Target, a WXG100 family type VII secretion target from Butyrivibrio: MAETTGFVGMDVTDVDTQVTLLGTVADNMDELVTSVAGLQAPLEENWKGIEATAATDYLNTLATKMADMSENLRAIASWVTTTKEGYEEVAAQGAQAYGGEA

Starting binder: MSVKEIILKIFDALGDIVKGFDAYDSSQKKIAEETPDDEEFYEKQRANAEKLKKRDDEDVSEVKELLKEIEEVLDDD

Co-folded model of the target and the binder:
């Protein structure tokens, strides 16, 4: 079934929605990374028999993994954008070729 | 923000990551179906996405394990 709204063969709204969603999730994850510090005092109080450095290492690992996931989401959003830009460049090249330019 | 709210929000954010990958994967399959004459390009995009998905799957698994241990420590009190 032919799509009725797109002359470019890709739903531009869907691409923008994906980029926005990925960016929003990444932003939310980045905010949560800063909130992880709030777990330190409760962990130190309740994790009997553990050194303070172990609680710090635990939370640093958690924050690092969360930040890595945020970075990966932004990389995926960049690839979605690249796919959209690649399509737009092909369309521009076609119009230029029809105009008789080199 | 309370400890419980922080943990719940992190779990919720992990679910949002899975949804993001599902949306991306669906879009790549749709693009491949509509523009099949550039199969090499789309296979490269799929391989890159799979590599990032594998990294995130490992991170999601590790974060869930860490949160579970934190939750057990804090819930026992």

All structures and binding effects described here were computed, not measured.

## Trial 1

Once I6->S/V73->Y was introduced, predicted binding was about the same as for the parent sequence (the best design so far, here the starting binder), which was retained. In helix 1, the smaller S6 kept target L39 but lost S35. In helix 2, Y73 kept target W47 but lost N46. These peripheral contacts appeared to tolerate some thinning.

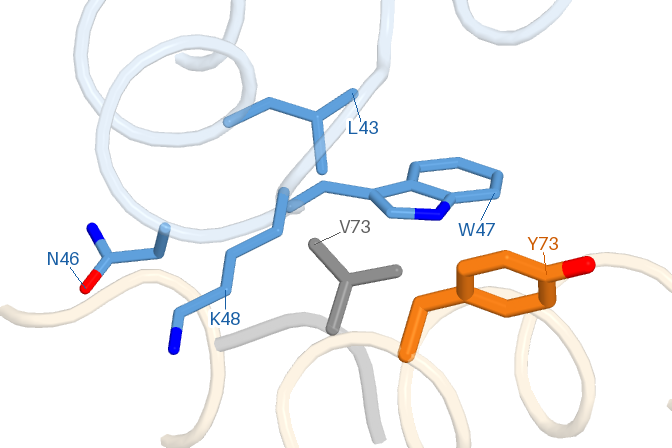
V73->Y beside target L43, N46, W47 and K48, with the old side chain gray, the new one orange and target residues blue. Here and below, any dashes link polar atoms that lie close in one sampled model; some don't hold up in repeat predictions, and the text doesn't count them.

## Trial 2

D56->E, compared with the parent sequence, was predicted to preserve affinity and was not adopted. The longer helix 2 side chain still touched target M69 and hydrogen-bonded to N72, while reaching L73 and avoiding the like charge of D68. Binder D59 lost its packing on target K65, which may have offset any benefit.

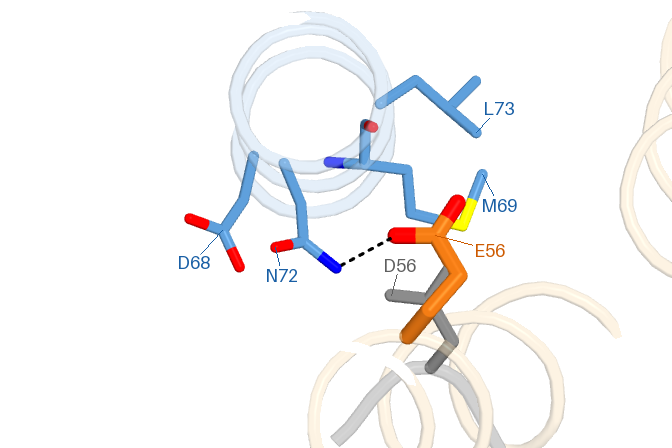
D56->E with target D68, M69, N72 and L73.

## Trial 3

F41->M gave a better predicted binder, which became the parent sequence. In helix 2, F41 had made no stable target contact, and M41 only grazed target T83. Binder Q45 gained a hydrogen bond to T83 and binder D56 was no longer close to target D68, although binder L52 lost target I76. The benefit was probably indirect, with flexible methionine letting its neighbors settle differently.

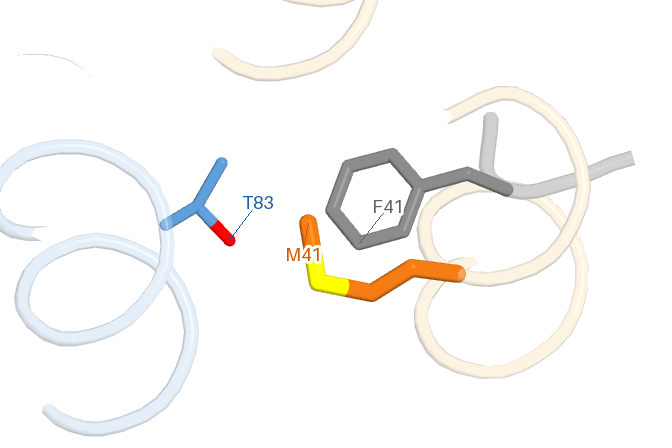
F41->M with target T83.

## Trial 4

D59->E left the binder about equally good in the prediction and was set aside. In helix 2, D59 had packed and formed a salt bridge with target K65. E59 lost the bridge and lay against K65, D68 and M69. Both acids sat close to the negative D68, so lengthening the side chain left that likely repulsion unresolved.

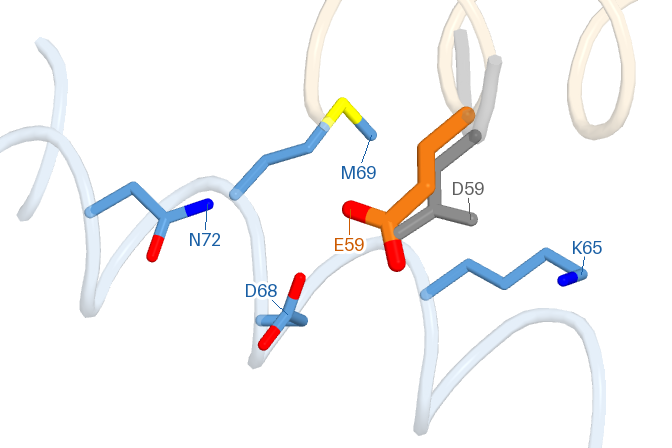
D59->E with target K65, D68, M69 and N72.

## Trial 5

E34->K/A49->V, spanning both binder helices, left predicted binding essentially as it was and was not kept. E34 had touched target G9 and M10 and hydrogen-bonded to the M10 backbone, whereas K34 rested on M10 and Y87. The larger V49 added target I76 to the existing W79 contact. Binder S27 and I31 also reached target V15 and K84, respectively, but the extra packing brought no net gain.

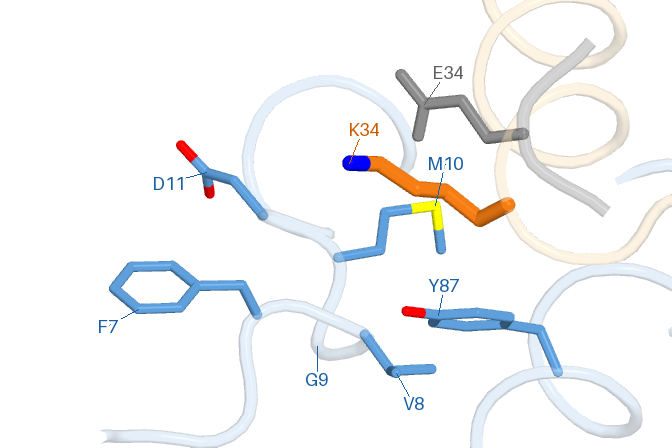
E34->K with target F7, V8, G9, M10, D11 and Y87.

## Trial 6

Once D59->N/E69->L was introduced in helix 2, the binder was predicted to bind more tightly, and both changes were carried forward. Neutral N59 gave up the salt bridge to target K65 but packed on K65 and M69 and hydrogen-bonded to D68, which the aspartate had probably repelled. L69 replaced a hydrogen bond to target Y58 with nonpolar packing against W47 and Y58. Both substitutions suited their surroundings chemically, but their contributions were not separated.

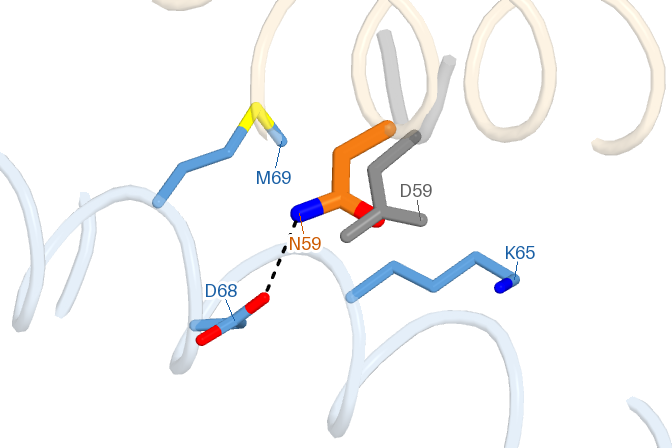
D59->N with target K65, D68 and M69.

## Trial 7

M41->F/L67->H, compared with the parent sequence, was predicted to reduce affinity sharply and was discarded. In helix 2, the restored F41 packed on target T83, while H67 lost the leucine's contact with target L62. Binder I10 also lost target L32, and binder E34 approached the like-charged target D11. The reversion undid an earlier gain, and a polar histidine at a hydrophobic contact plausibly added to the cost.

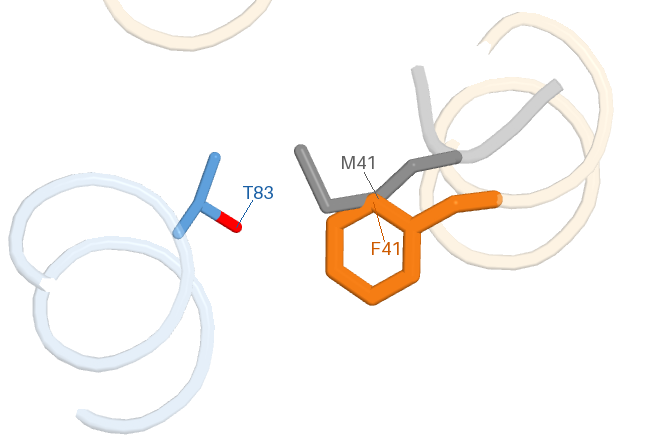
M41->F with target T83.

## Trial 8

I31->L/R55->P gave a worse predicted binder with a shifted pose, and the parent sequence stood. In helix 1, I31 had packed on target V15 and T83, but L31 only brushed V15. In helix 2, P55 made no lasting contact, losing the arginine's salt bridge to target D68, and the hydrogen bond from binder N59 to D68 also disappeared. Proline lacks a backbone amide hydrogen and may have distorted the helix, although poorer packing at position 31 could also have contributed.

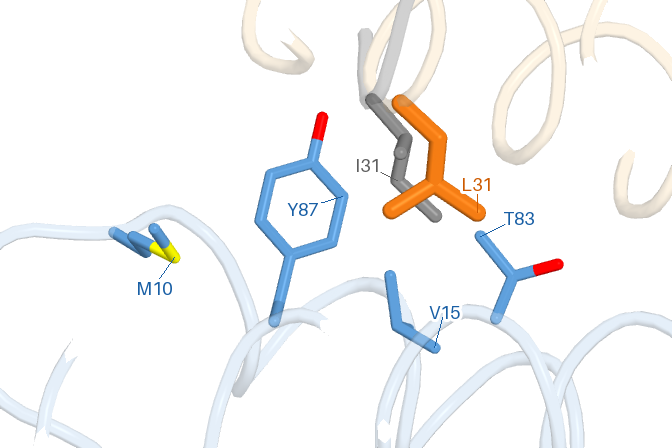
I31->L with target M10, V15, T83 and Y87.

## Trial 9

N48->D/D56->Y left the binder much weaker in the prediction and was rejected. In helix 2, D48 lost the asparagine's packing on target W79, and Y56 kept target M69 but lost both packing and hydrogen bonding with N72. The pose shifted, and helix 1 lost contacts with target V25 and M29. An acid beside tryptophan, a bulky ring at a snug polar site, or both may have unseated the binder.

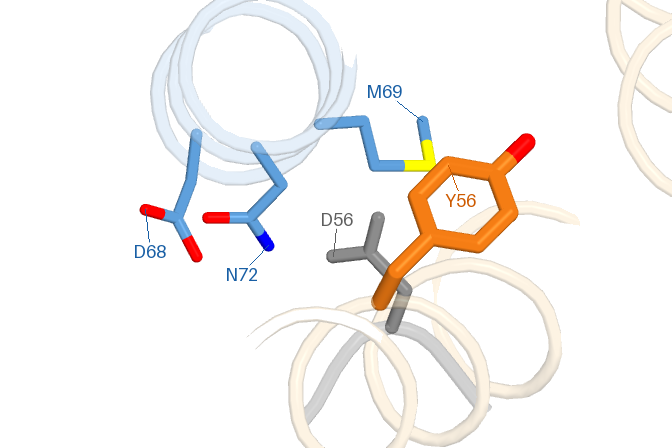
D56->Y with target D68, M69 and N72.

## Trial 10

G20->F/E62->K, one change in each helix, greatly weakened predicted binding and was not retained. G20 had lain just within reach of target L22 and I76. F20 pressed on Q18 and L22, while binder A13 and I17 lost target M29 and binder Y24 lost target I76, suggesting that the ring wedged helix 1 away. K62 still touched target K65 but replaced a salt bridge with a pairing of positive side chains.

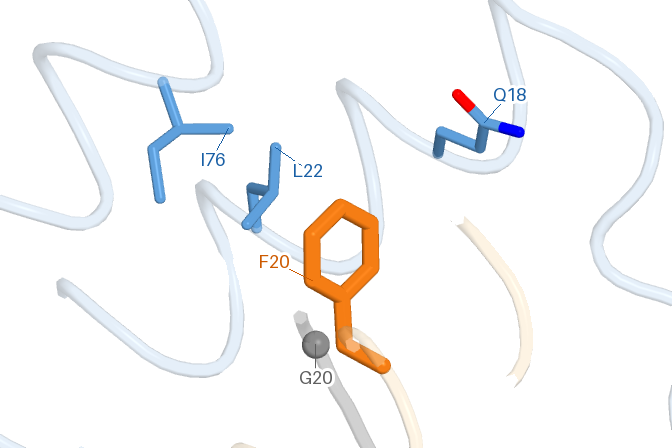
G20->F with target Q18, L22 and I76.

## Trial 11

Once L66->V was introduced, the binder was predicted to be neither tighter nor weaker, and the parent sequence was kept. The shorter helix 2 side chain lost target T61 but held Y58 and L62. Nearby, binder V63 gained target K65 and binder L74 lost target P42. A smaller hydrophobic residue apparently sufficed here.

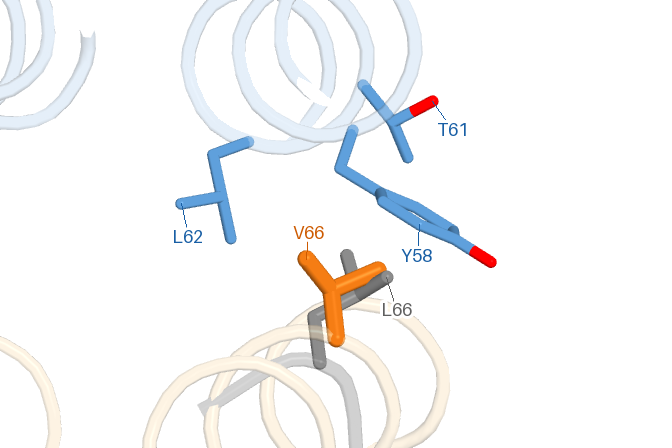
L66->V with target Y58, T61 and L62.

## Trial 12

E34->F/M41->A, compared with the parent sequence, was predicted to reduce affinity and was dropped. E34 in helix 1 and M41 in helix 2 had made only glancing contact with target Y87 and T83, respectively, and neither replacement held a contact. The binder adopted a different pose, which the loss of such light contacts did not readily explain.

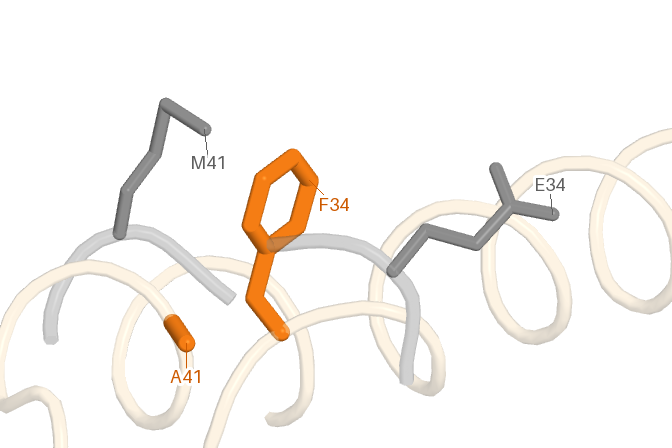
E34->F/M41->A, with the old binder laid onto the new pose and no target residue close enough to be drawn.

## Trial 13

E62->Y/L66->V produced no appreciable change in predicted binding and was not adopted. In helix 2, Y62 lost the salt bridge to target K65 but packed on K65 and on T61, which V66 again failed to reach. Binder N59 gained a hydrogen bond to K65, while binder L67 lost target L62. Since L66->V alone had been neutral, the salt bridge appeared replaceable.

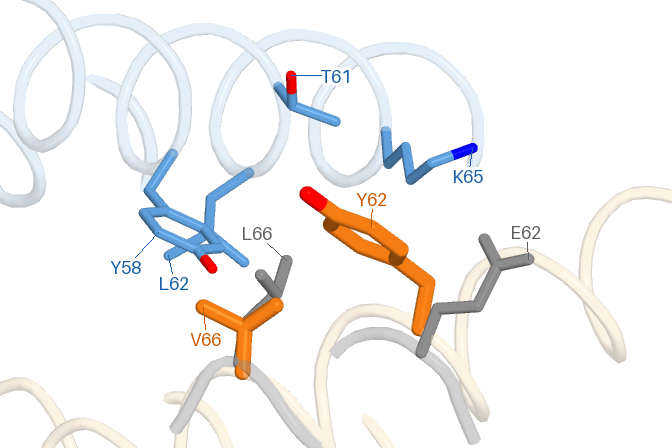
E62->Y/L66->V with target Y58, T61, L62 and K65.

## Trial 14

D16->F/L52->H left a weaker predicted binder, so the parent sequence was unchanged. In helix 1, F16 touched target V25 just as the aspartate had. In helix 2, H52 kept target N72, adding a hydrogen bond, but exchanged W79 for I76. Binder I31 also lost target V15. Losing leucine against the tryptophan may have outweighed the new bond, although neither change was tested alone.

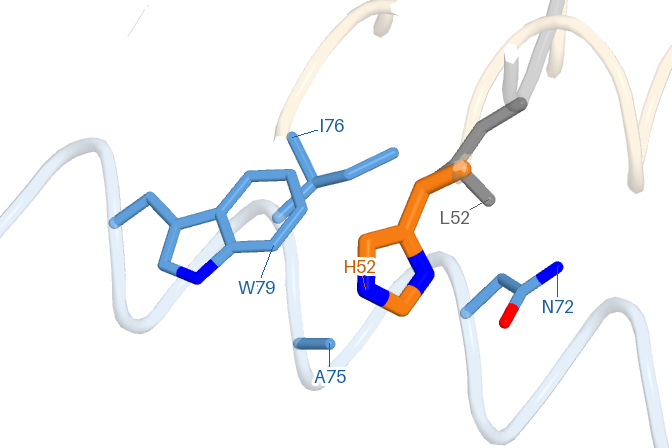
L52->H with target N72, A75, I76 and W79.

## Trial 15

Y24->F/R55->S, in helices 1 and 2 respectively, left predicted binding about level and was not carried forward. F24 packed on target I76 and V80 as tyrosine had, suggesting that the hydroxyl was unnecessary. S55 only skimmed target N72, and target D68 lost its salt bridge and its hydrogen bond with binder N59, along with the nearby like charge of binder D56. The same bonds had been lost in trial 8, so that decline more likely reflected the proline or L31.

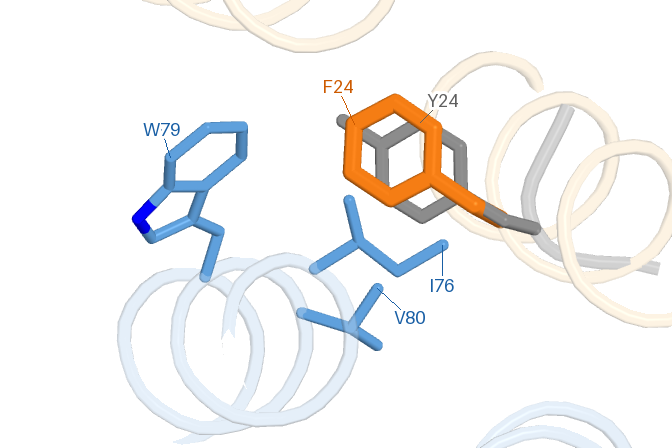
Y24->F with target I76, W79 and V80.

## Trial 16

Once T35->H/N48->R was introduced, predicted binding became tighter, and this design became the parent sequence. H35, in the loop between the helices, packed on target Y87, and R48, in helix 2, on target W79, as their predecessors had. A histidine ring and a long cationic side chain can each cover an aromatic face well, though neither change was isolated. Binder Y24 also gained W79, and binder S27 and Q28 gained target V80, while binder Q45 lost its hydrogen bond to target T83.

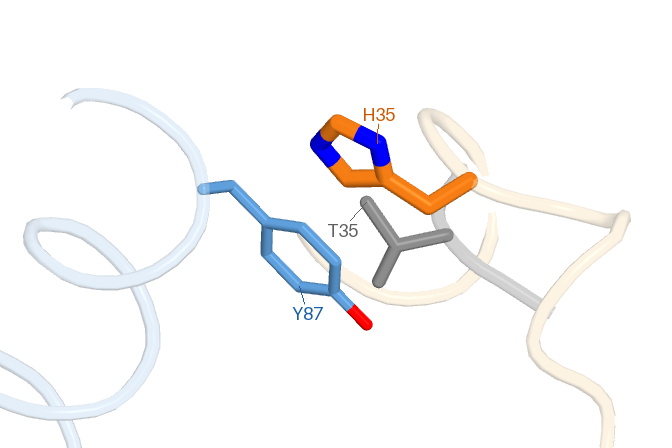
T35->H with target Y87.

## Trial 17

R48->H/A49->D, compared with the parent sequence, was predicted to lower affinity and was discarded. In helix 2, H48 still touched target W79, but D49 lost the alanine's light contact with target I76 and W79. Helix 1 gave up its newly gained contacts with W79 and V80. Valine had been tolerated at position 49, so a charge beside this nonpolar patch may have been unfavorable, as may the loss of arginine.

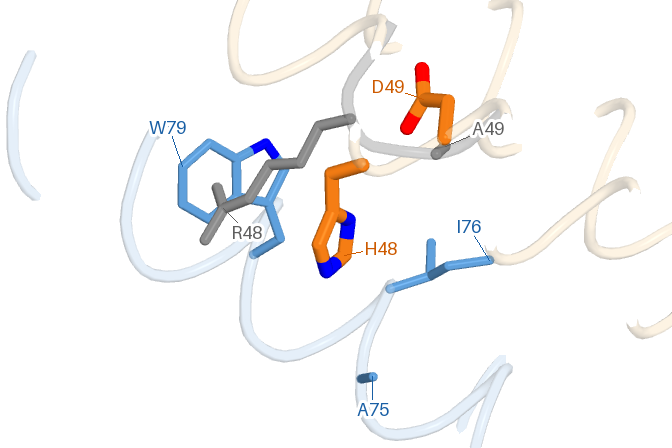
R48->H/A49->D with target A75, I76 and W79.

## Final design

The best design, from trial 16, carried T35->H/F41->M/N48->R/D59->N/E69->L. It was predicted to bind far better than the starting binder, with a confidently modelled interface.

Final binder: MSVKEIILKIFDALGDIVKGFDAYDSSQKKIAEEHPDDEEMYEKQRARAEKLKKRDDENVSEVKELLKLIEEVLDDD

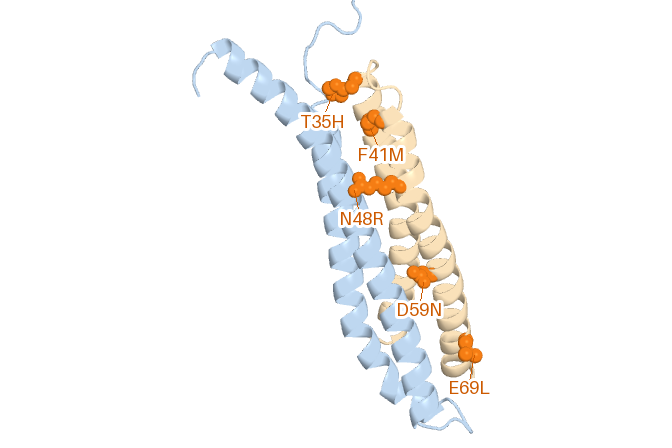
The final complex, with the target pale blue, the binder pale orange and side chains that differ from the start as orange spheres.

## What the predictions favored

The predictions favored two helices laid along a largely hydrophobic target surface. Binder V3, I10, L14, I17 and F21, mostly untested, covered target L39, L32, M29, M66, M69, L73 and I76, with an aromatic residue at position 24 against I76 and V80. Hydrophobic residues at binder positions 63, 66, 67, 69, 70, 73 and 74 covered target L62, Y58, L43 and W47. Near target T83, W79 and Y87, the preferred binder combination was I31, H35, M41, R48 and L52, with a small nonpolar residue at 49.

In the polar center, the models favored aspartate or glutamate at binder position 56 to hydrogen-bond with target N72, and neutral asparagine at 59 beside target D68. The salt bridges from binder positions 55 and 62 appeared dispensable.

Phenylalanine at binder position 41 was less favorable than methionine. Other features to avoid, inferred only from paired changes, were bulky rings at 20 or 56, proline at 55, acids at 48 or 49, histidine replacing leucine at 52 or 67, and a positive charge at 62 facing target K65.